# Changing a nanobody against a DUF1659 domain

The surface covered by the nanobody took in one side of a target helix, the loop and strand that follow it, and a pair of strands from earlier in the chain. It offered a mixture of hydrophobic side chains, exposed backbone and charged groups. The target was a DUF1659 domain-containing protein from Tissierellia.

Target sequence: MAVIANQADSKLKLVFNAGLDEENKDIMKNKTFANVKPAVTNDNLYNLAVSMSDLQSYTLSKIVRYEEYQLSNEI

Starting nanobody (VHH): DVQLQASGGGSVQAGGSLRLSCVASQNLSRFNTVGWYRQVPGSQRERVALIFNTYPKYAGSVEGRFTISRDNAKNSIYLQMNNLKPEDSAVYYCRALSDDGYWGQGTQVTVSS

A model of the two together, with the target as the first chain:
Amino acid sequence: MAVIANQADSKLKLVFNAGLDEENKDIMKNKTFANVKPAVTNDNLYNLAVSMSDLQSYTLSKIVRYEEYQLSNEI
Amino acid sequence: DVQLQASGGGSVQAGGSLRLSCVASQNLSRFNTVGWYRQVPGSQRERVALIFNTYPKYAGSVEGRFTISRDNAKNSIYLQMNNLKPEDSAVYYCRALSDDGYWGQGTQVTVSS
């Protein structure tokens, strides 16, 4: 039995700091983009994230890439 | 885990300048976002300036007057504060953000008219 992994599209998650709550804890806002082609480089995603950050007032906290692999039995 | 030590506060007359420094006990480069907050007694802490890697953002009330910088080689965060106003009087806190975020102890800035 041979299990193979097929790479699916990636997701890009941007985490923004939207300020502090009344207990001085961070308020985080996430924005996730699906359907990121697997071949897109991390450099490209990073530059895109920074550009998108410039369009809004919250400060970036993290840039996260999720990769997905779908497992199947080809024979 | 990370200790942050802020310094450079003090008293200055309106129109003056101060430079705040914050030294991290560990490698500052592990934090994407670092910066400065301030608090007056009885109010919530407010963001003053944050820098994501090399990209700064400022509160509107300080933009054009304050400049944030970081020097990862020295594990240091700086805030250059020019043209200070009495409204800028507060305790200033440095911060390094990650999953949990870390606060420094405050340094008092007092601007007299």
């Amino acid at each position: 039995m041979a299990v193979i992994a097929n790479q699916a599209d990636s997701k890009l998650k941007l985490v923004f700091n939207a300020g502090l709550d009344e207990e001085n804890k961070d308020i985080m806002k996430n924005k996730t983009f699906a359907n990121v082609k697997p071949a897109v480089t991390n450099d490209n995603l990073y530059n895109l994230a920074v550009s998108m950050s410039d369009l809004q007032s919250y400060t970036l906290s993290k840039i996260v890439r999720y990769e997905e692999y779908q497992l199947s039995n080809e024979i | 885990d990370v200790q942050l030590q802020a310094s450079g506060g003090g008293s200055v007359q309106a129109g003056g300048s101060l430079r705040l420094s914050c030294v991290a006990s560990q490698n500052l480069s592990r934090f994407n976002t670092v910066g400065w907050y301030r608090q007056v007694p009885g109010s919530q802490r407010e963001r003053v300036a944050l820098i994501f890697n090399t990209y700064p953002k400022y509160a509107g009330s300080v933009e054009g007057r304050f400049t944030i910088s970081r020097d990862n080689a020295k594990n240091s965060i700086y805030l250059q504060m020019n043209n200070l106003k009495p409204e800028d009087s507060a305790v200033y806190y440095c911060r390094a953000l990650s999953d949990d975020g870390y606060w420094g102890q405050g340094t008092q800035v007092t601007v007299s008219s």

All structures and binding effects here were computed, and none of these binders was made or assayed. Residues are numbered sequentially along each chain, not by an antibody scheme. Each mutant carried one change and was compared with the parent, the best design up to that point.

## 1. F52M

The binder's F52, in CDR2, lay against target Y46, L60, S61 and I63, where the helix meets the strand. Changing it to methionine was predicted to destabilize the complex, so the parent was kept. The mutant could not be placed on the target with confidence, leaving its contacts unknown. A flexible chain may be a poor substitute for a broad, rigid ring here.

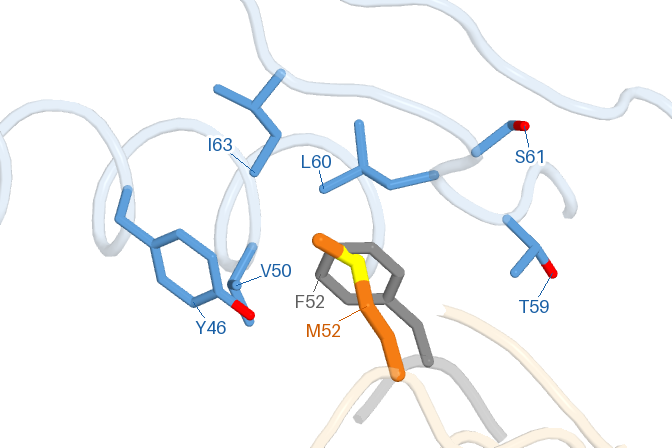
F52M near target Y46, L60, S61 and I63, with the old side chain in gray, the new one in orange and target residues in blue. These views use one predicted model apiece and draw its polar contacts as dashes; the text counts only contacts that most of the models share.

## 2. R95E

R95, in the binder's CDR3, formed a salt bridge with target D26. With glutamate in its place, the predicted complex was destabilized, and the change was dropped. No reliable binding geometry emerged. The likely cause was the charge reversal, which would remove an attraction and set two carboxylates near each other.

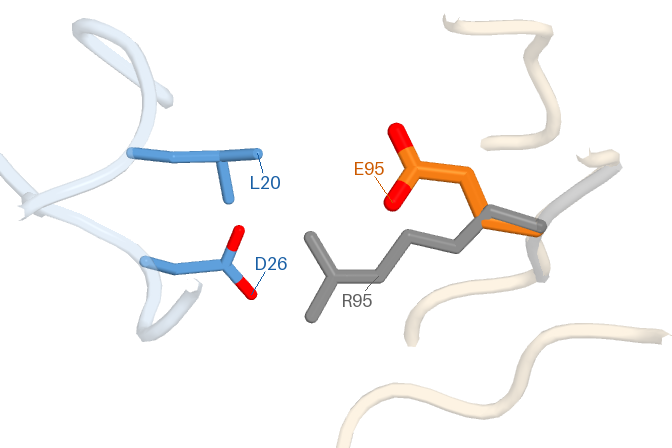
R95E, with the mutant overlaid on the parent's pose, near target L20 and D26.

## 3. F52Y

This change added a hydroxyl to binder F52, the ring touching target Y46, L60, S61 and I63. Predicted stability was about the same, and phenylalanine stayed. Tyrosine met the same residues, which suggested that the shared ring did the work and the hydroxyl was merely accommodated.

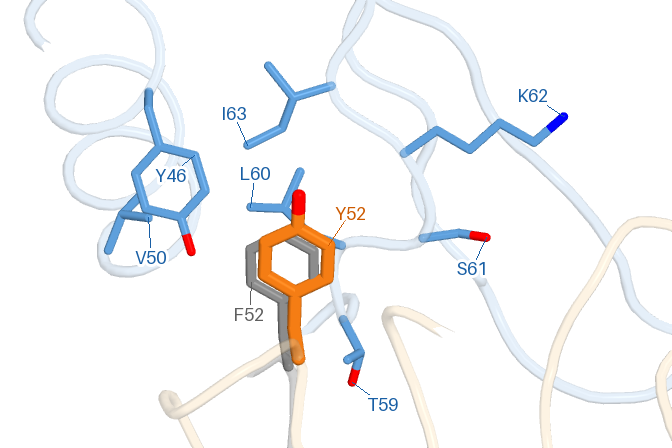
F52Y beside target Y46, L60, S61 and I63.

## 4. Y55H

Binder Y55, in CDR2, rested against V50 on the target helix. Histidine here was predicted to stabilize the complex, and the mutant became the parent. H55 still touched V50, so the contacts did not explain the gain. A smaller, more polar ring may simply have fitted this part of the helix better.

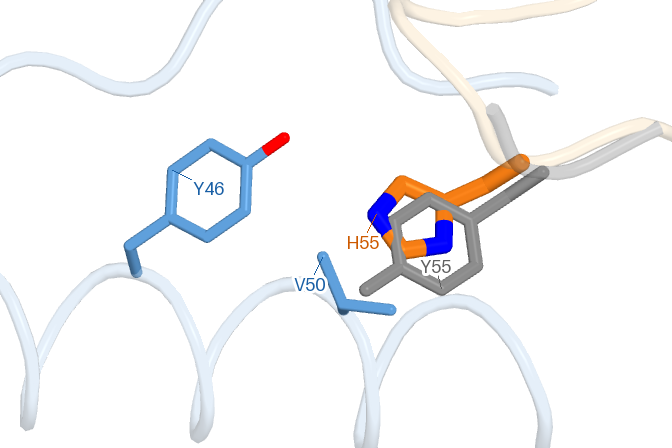
Y55H near target Y46 and V50.

## 5. F52L

Leucine replaced the binder's F52, whose ring contacted target Y46, L60, S61 and I63. The prediction was a strongly destabilized complex, and the parent was retained. As with methionine, the mutant's position on the target was uncertain. Hydrophobicity alone seemed insufficient, since a short, branched side chain probably could not cover the same surface as phenylalanine or tyrosine.

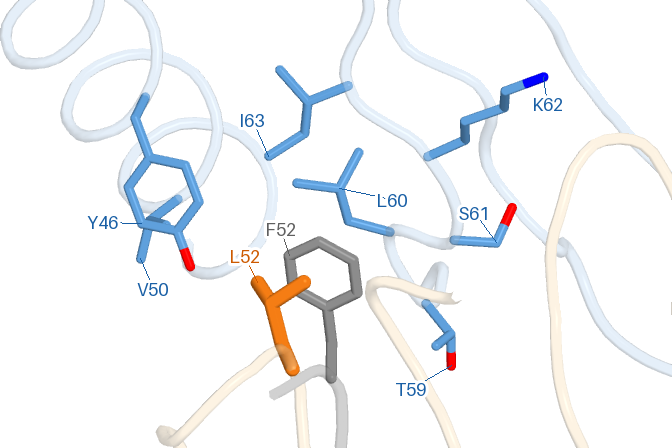
F52L with target Y46, L60, S61 and I63.

## 6. K57Y

K57, in the binder's CDR2, hydrogen-bonded to the backbone of target S53, Q56 and Y58 and to the S53 side chain, around the end of the helix. Tyrosine left the predicted stability essentially unchanged and was not adopted.

Y57 kept a hydrogen bond to S53, lay against S53 and T59, and bonded to the L60 backbone. Elsewhere, binder N32 gained a hydrogen bond to the target's S61 backbone, and binder H55 gained one to target D54. These new interactions may have offset the loss of lysine's backbone bonds.

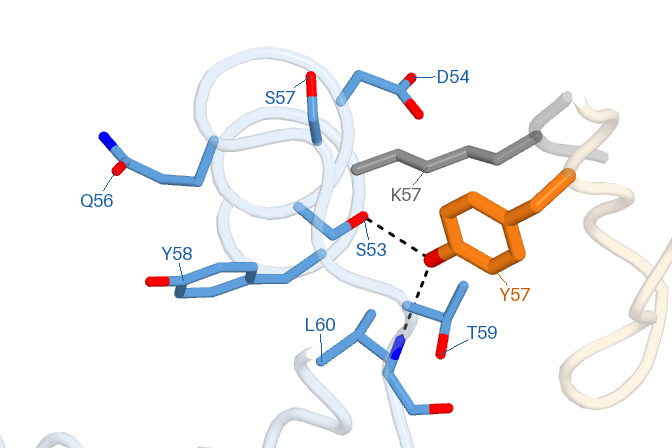
K57Y among target S53, Q56, Y58, T59 and L60.

## 7. N53D

The binder's N53, in CDR2, made a hydrogen bond to target Y46. A change to aspartate was predicted to stabilize the complex and was carried forward alongside H55. D53 bonded to the same tyrosine. A carboxylate accepts a hydrogen bond from a phenolic hydroxyl more strongly than an amide does, so the gain may have come from a better bond with almost no change of shape.

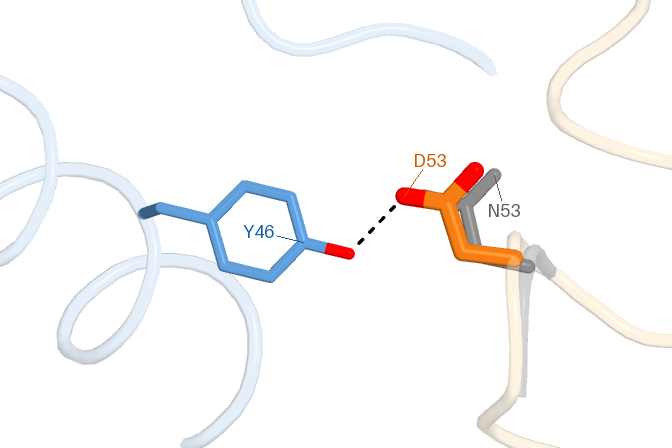
N53D next to target Y46.

## 8. D99E

Binder D99, in CDR3, had formed a salt bridge with target K62 in the starting design but had no consistent target contact in the current parent. Lengthening it to glutamate had little effect on predicted stability, so D99 remained. E99 did reach K62 and form a salt bridge. Such a pair of flexible side chains may gain little over their interactions with water.

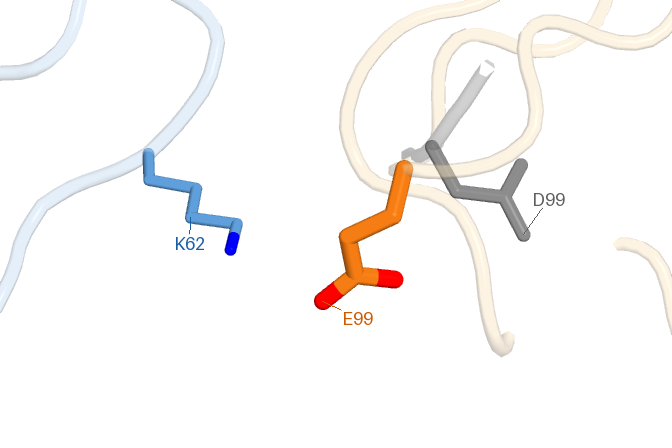
D99E near target K62.

## 9. L97F

In the parent, L97 of the binder's CDR3 touched target N17. Phenylalanine was predicted neither to stabilize nor to destabilize the complex appreciably, and leucine was kept. The ring also touched N17 and found no new partner. A polar neighbor presumably offered little reward for extra hydrophobic surface.

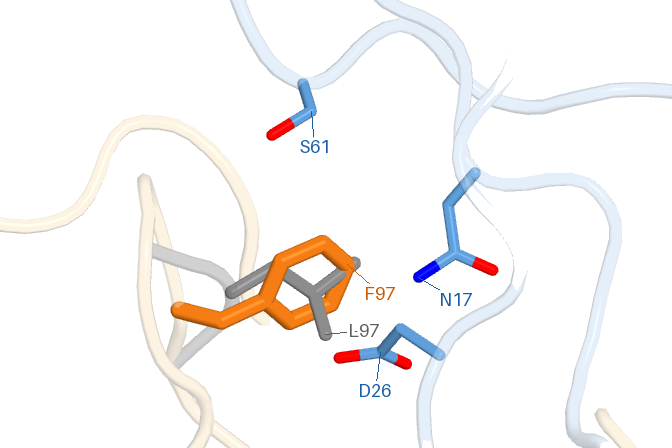
L97F with target N17, D26 and S61.

## 10. T33V

T33, in the binder's CDR1, hydrogen-bonded to the backbone of target L60. Valine, similar in shape but lacking the hydroxyl, gave about the same predicted stability, and the parent stood. V33 lost the bond and leaned on target S61, while binder L97 shifted its contact from target N17 to D26. The threonine's bond appeared to be worth little, or to be replaceable by this modest packing.

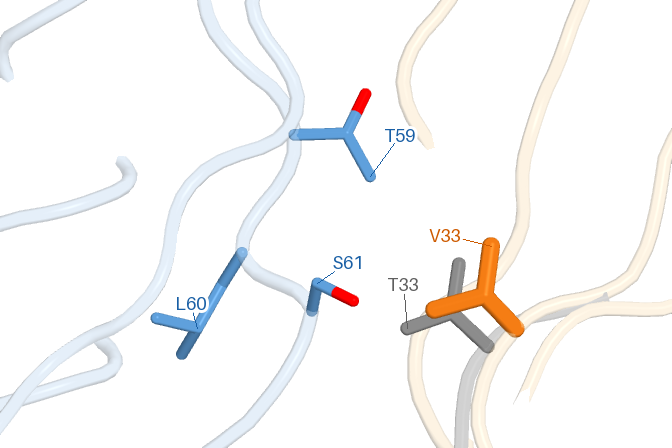
T33V beside target T59, L60 and S61.

## 11. F52H

Histidine was placed at binder position 52, where phenylalanine spanned target Y46, L60, S61 and I63. This was predicted to destabilize the complex severely, and it was discarded. H52 touched L60 and hydrogen-bonded to its backbone, but no longer engaged Y46, S61 or I63. Taken with the other changes here, this suggested a need for a large, mostly nonpolar ring, which the smaller, polar imidazole did not meet.

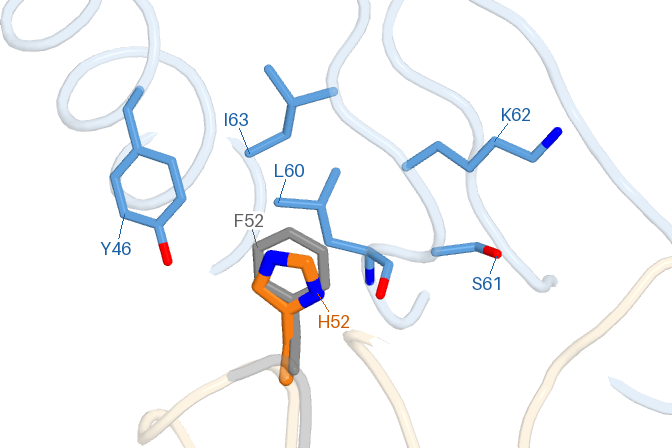
F52H near target Y46, L60, S61 and I63.

## 12. D53L

The binder's D53, hydrogen-bonded to target Y46, was changed to leucine. A large destabilization of the complex was predicted, so aspartate stayed. L53 only grazed Y46, and its side chain could not accept a hydrogen bond. Binder N32 picked up a bond to the target's S61 backbone and binder H55 one to target D54, but these apparently did not make up for the loss.

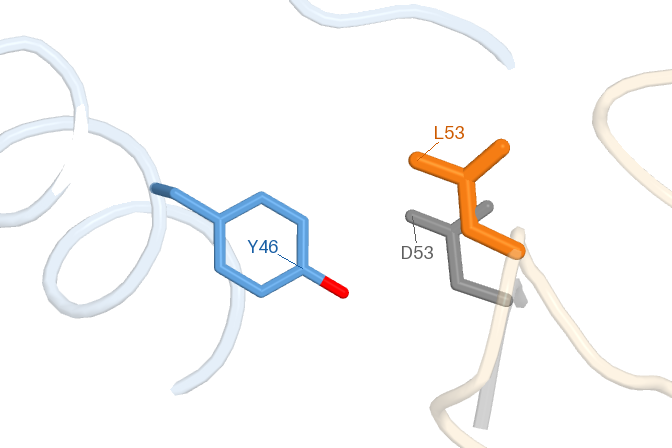
D53L beside target Y46.

## 13. D53P

Proline was the next replacement for binder D53, the hydrogen-bond partner of target Y46. The complex was predicted to be greatly destabilized, and the parent was again retained. P53 made only marginal contact with Y46. Binder N32 gained a bond to the target's S61 backbone, while binder L97 lost contact with target N17. Proline may have strained the loop, but the simpler explanation, shared with leucine, was the missing bond to Y46.

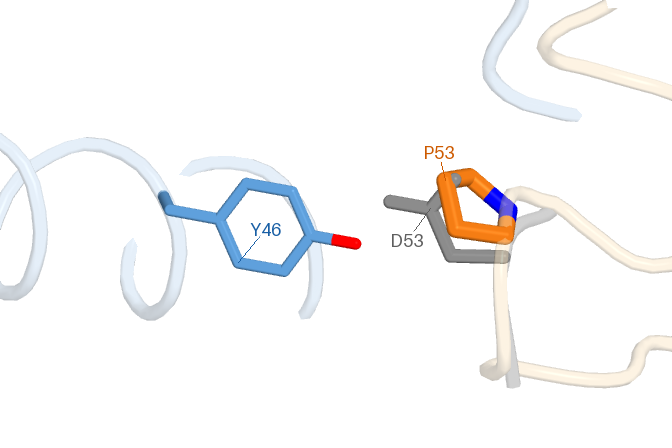
D53P near target Y46.

## 14. K57I

Isoleucine replaced binder K57, which bonded to the S53 side chain and the S53, Q56 and Y58 backbone of the target. It was predicted to destabilize the complex sharply and was not kept. I57 rested on target S57 and T59 and made no hydrogen bonds. Backbone carbonyls at the end of a helix suit an ammonium group, and isoleucine, unlike tyrosine, probably offered too little in exchange.

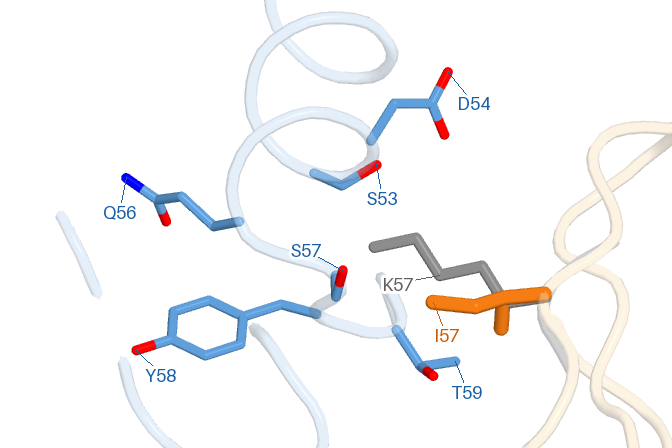
K57I among target S53, Q56, S57, Y58 and T59.

## 15. L28I

L28, in the binder's CDR1, had no persistent contact with the target. Changing it to isoleucine made no appreciable difference to predicted stability, and L28 stayed. I28 also remained clear of the target, so a neutral result was unsurprising for so conservative a swap.

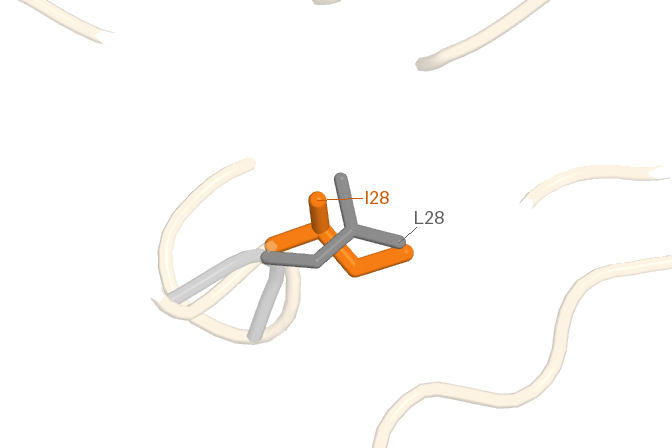
L28I, with no target residue close enough to be drawn.

## 16. N32P

Binder N32, in CDR1, only brushed target S61 in the parent. With proline there, the complex was predicted to be about as stable as before, and the change was not taken up. P32 brushed S61 in the same way. The position seemed to contribute little, and the loop appeared to tolerate the backbone restriction.

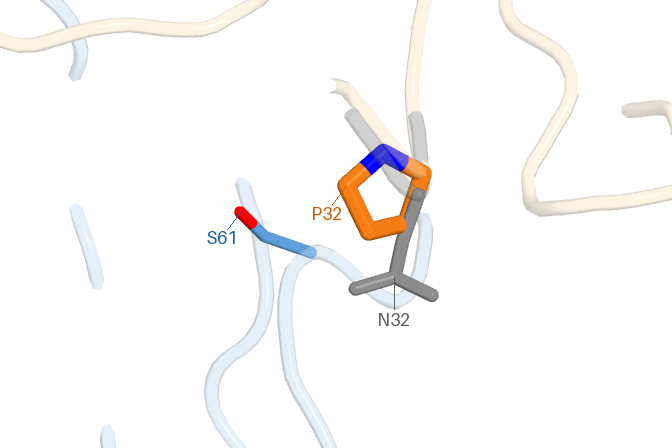
N32P near target S61.

## 17. K57N

Asparagine was tried in place of binder K57, with its hydrogen bonds to target S53, Q56 and Y58. The change was predicted to destabilize the complex, and lysine remained. N57 bonded to target T59 instead, and binder L97 lost its contact with target N17. Asparagine was probably too short to reach the helix end. Of the residues tried here, only lysine and tyrosine, both long and able to donate a hydrogen bond, engaged S53.

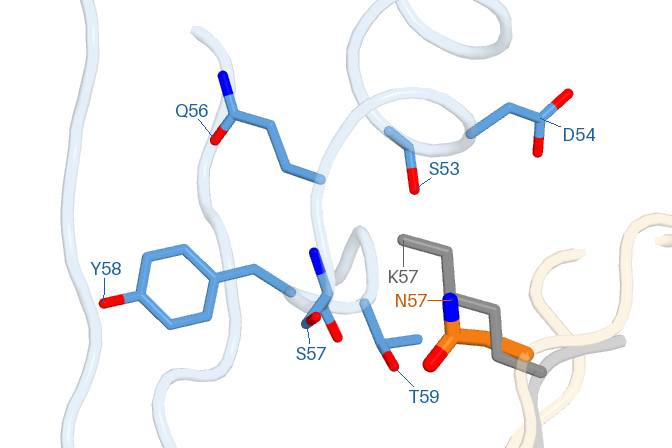
K57N with target S53, Q56, Y58 and T59.

## 18. R95K

The binder's R95, salt-bridged to target D26, was changed to lysine. Predicted stability held roughly level, and arginine was retained. K95 formed the same salt bridge. Together with the glutamate result, this suggested that positive charge mattered more than the particular group carrying it.

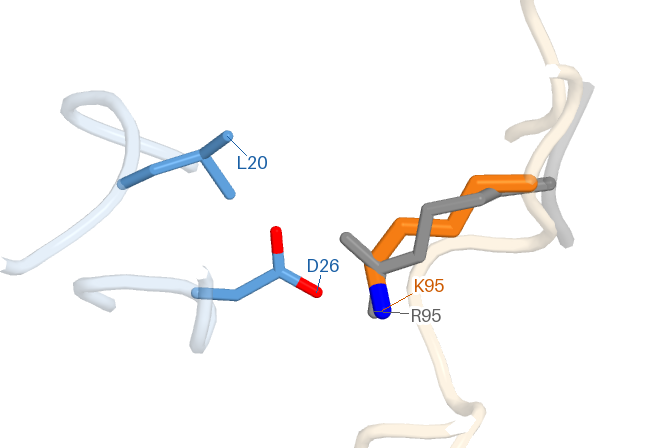
R95K near target L20 and D26.

## 19. T33K

Lysine replaced binder T33, which hydrogen-bonded to the target's L60 backbone. This was predicted to stabilize the complex, and the mutant became the new parent. K33 bonded to both the backbone and the side chain of target S61.

The rest of the interface also adjusted. In the binder's framework, R45 came against target L20, while R47 gained a hydrogen bond to target N17 and contact with T59. Binder K57 lost its bond to the S53 side chain, and L97 moved off N17. Lysine's reach and donor group probably suited S61 better than threonine or valine did, although the framework contacts may have supplied part of the gain.

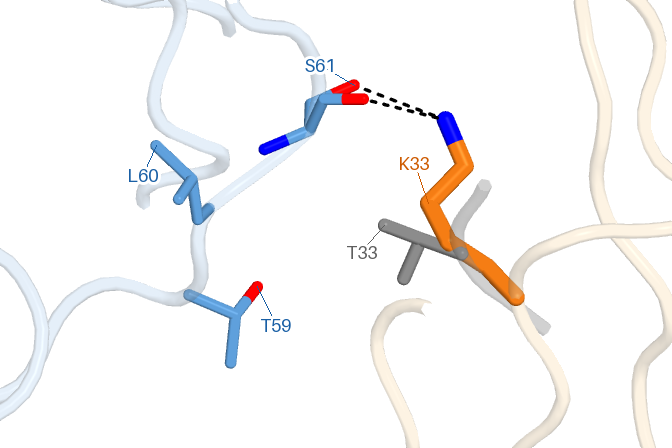
T33K beside target T59, L60 and S61.

## The final design

The best design overall carried T33K, N53D and Y55H. Together, these changes were predicted to stabilize the complex greatly relative to the start, with moderate confidence in the modelled interface.

Final nanobody: DVQLQASGGGSVQAGGSLRLSCVASQNLSRFNKVGWYRQVPGSQRERVALIFDTHPKYAGSVEGRFTISRDNAKNSIYLQMNNLKPEDSAVYYCRALSDDGYWGQGTQVTVSS

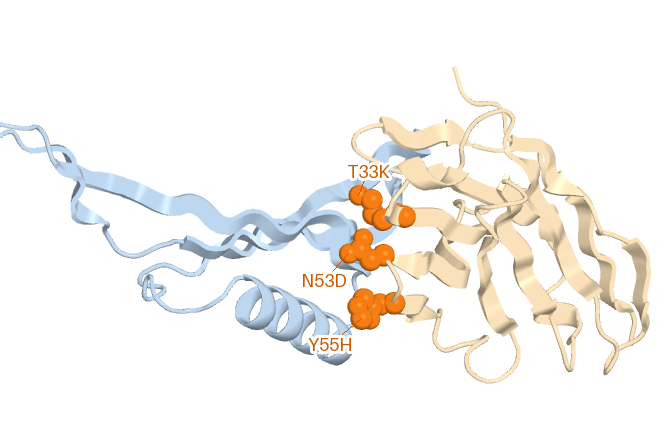
The whole final complex, with the target in pale blue, the binder in pale orange and the side chains that differ from the start as orange spheres.

## What this target wants from a binder

The predictions favored an interface centered on the binder's CDR2. Position 52 needed a large aromatic ring, phenylalanine or tyrosine, across target Y46, L60, S61 and I63. Position 53 needed a hydrogen-bond acceptor for target Y46, with aspartate ahead of asparagine. Histidine was preferred to tyrosine at 55, beside target V50. Position 57 called for a long hydrogen-bond donor, either lysine reaching the backbone of target S53, Q56 and Y58, or tyrosine with its own set of contacts.

Outside CDR2, the predictions favored lysine at binder position 33, facing target S61, and arginine or lysine at 95, opposite target D26. Binder Y37, Q44, R45, R47 and W103 met the target's N17 to N24 stretch, and L50 lay against T59, but none of these was varied, so their preferences remained unknown. The changes tried at binder positions 28, 32, 97 and 99 made little predicted difference, even when one added a salt bridge.

The changes to avoid, by these predictions, were methionine, leucine or histidine at 52, leucine or proline at 53, isoleucine or asparagine at 57, and a negative charge at 95.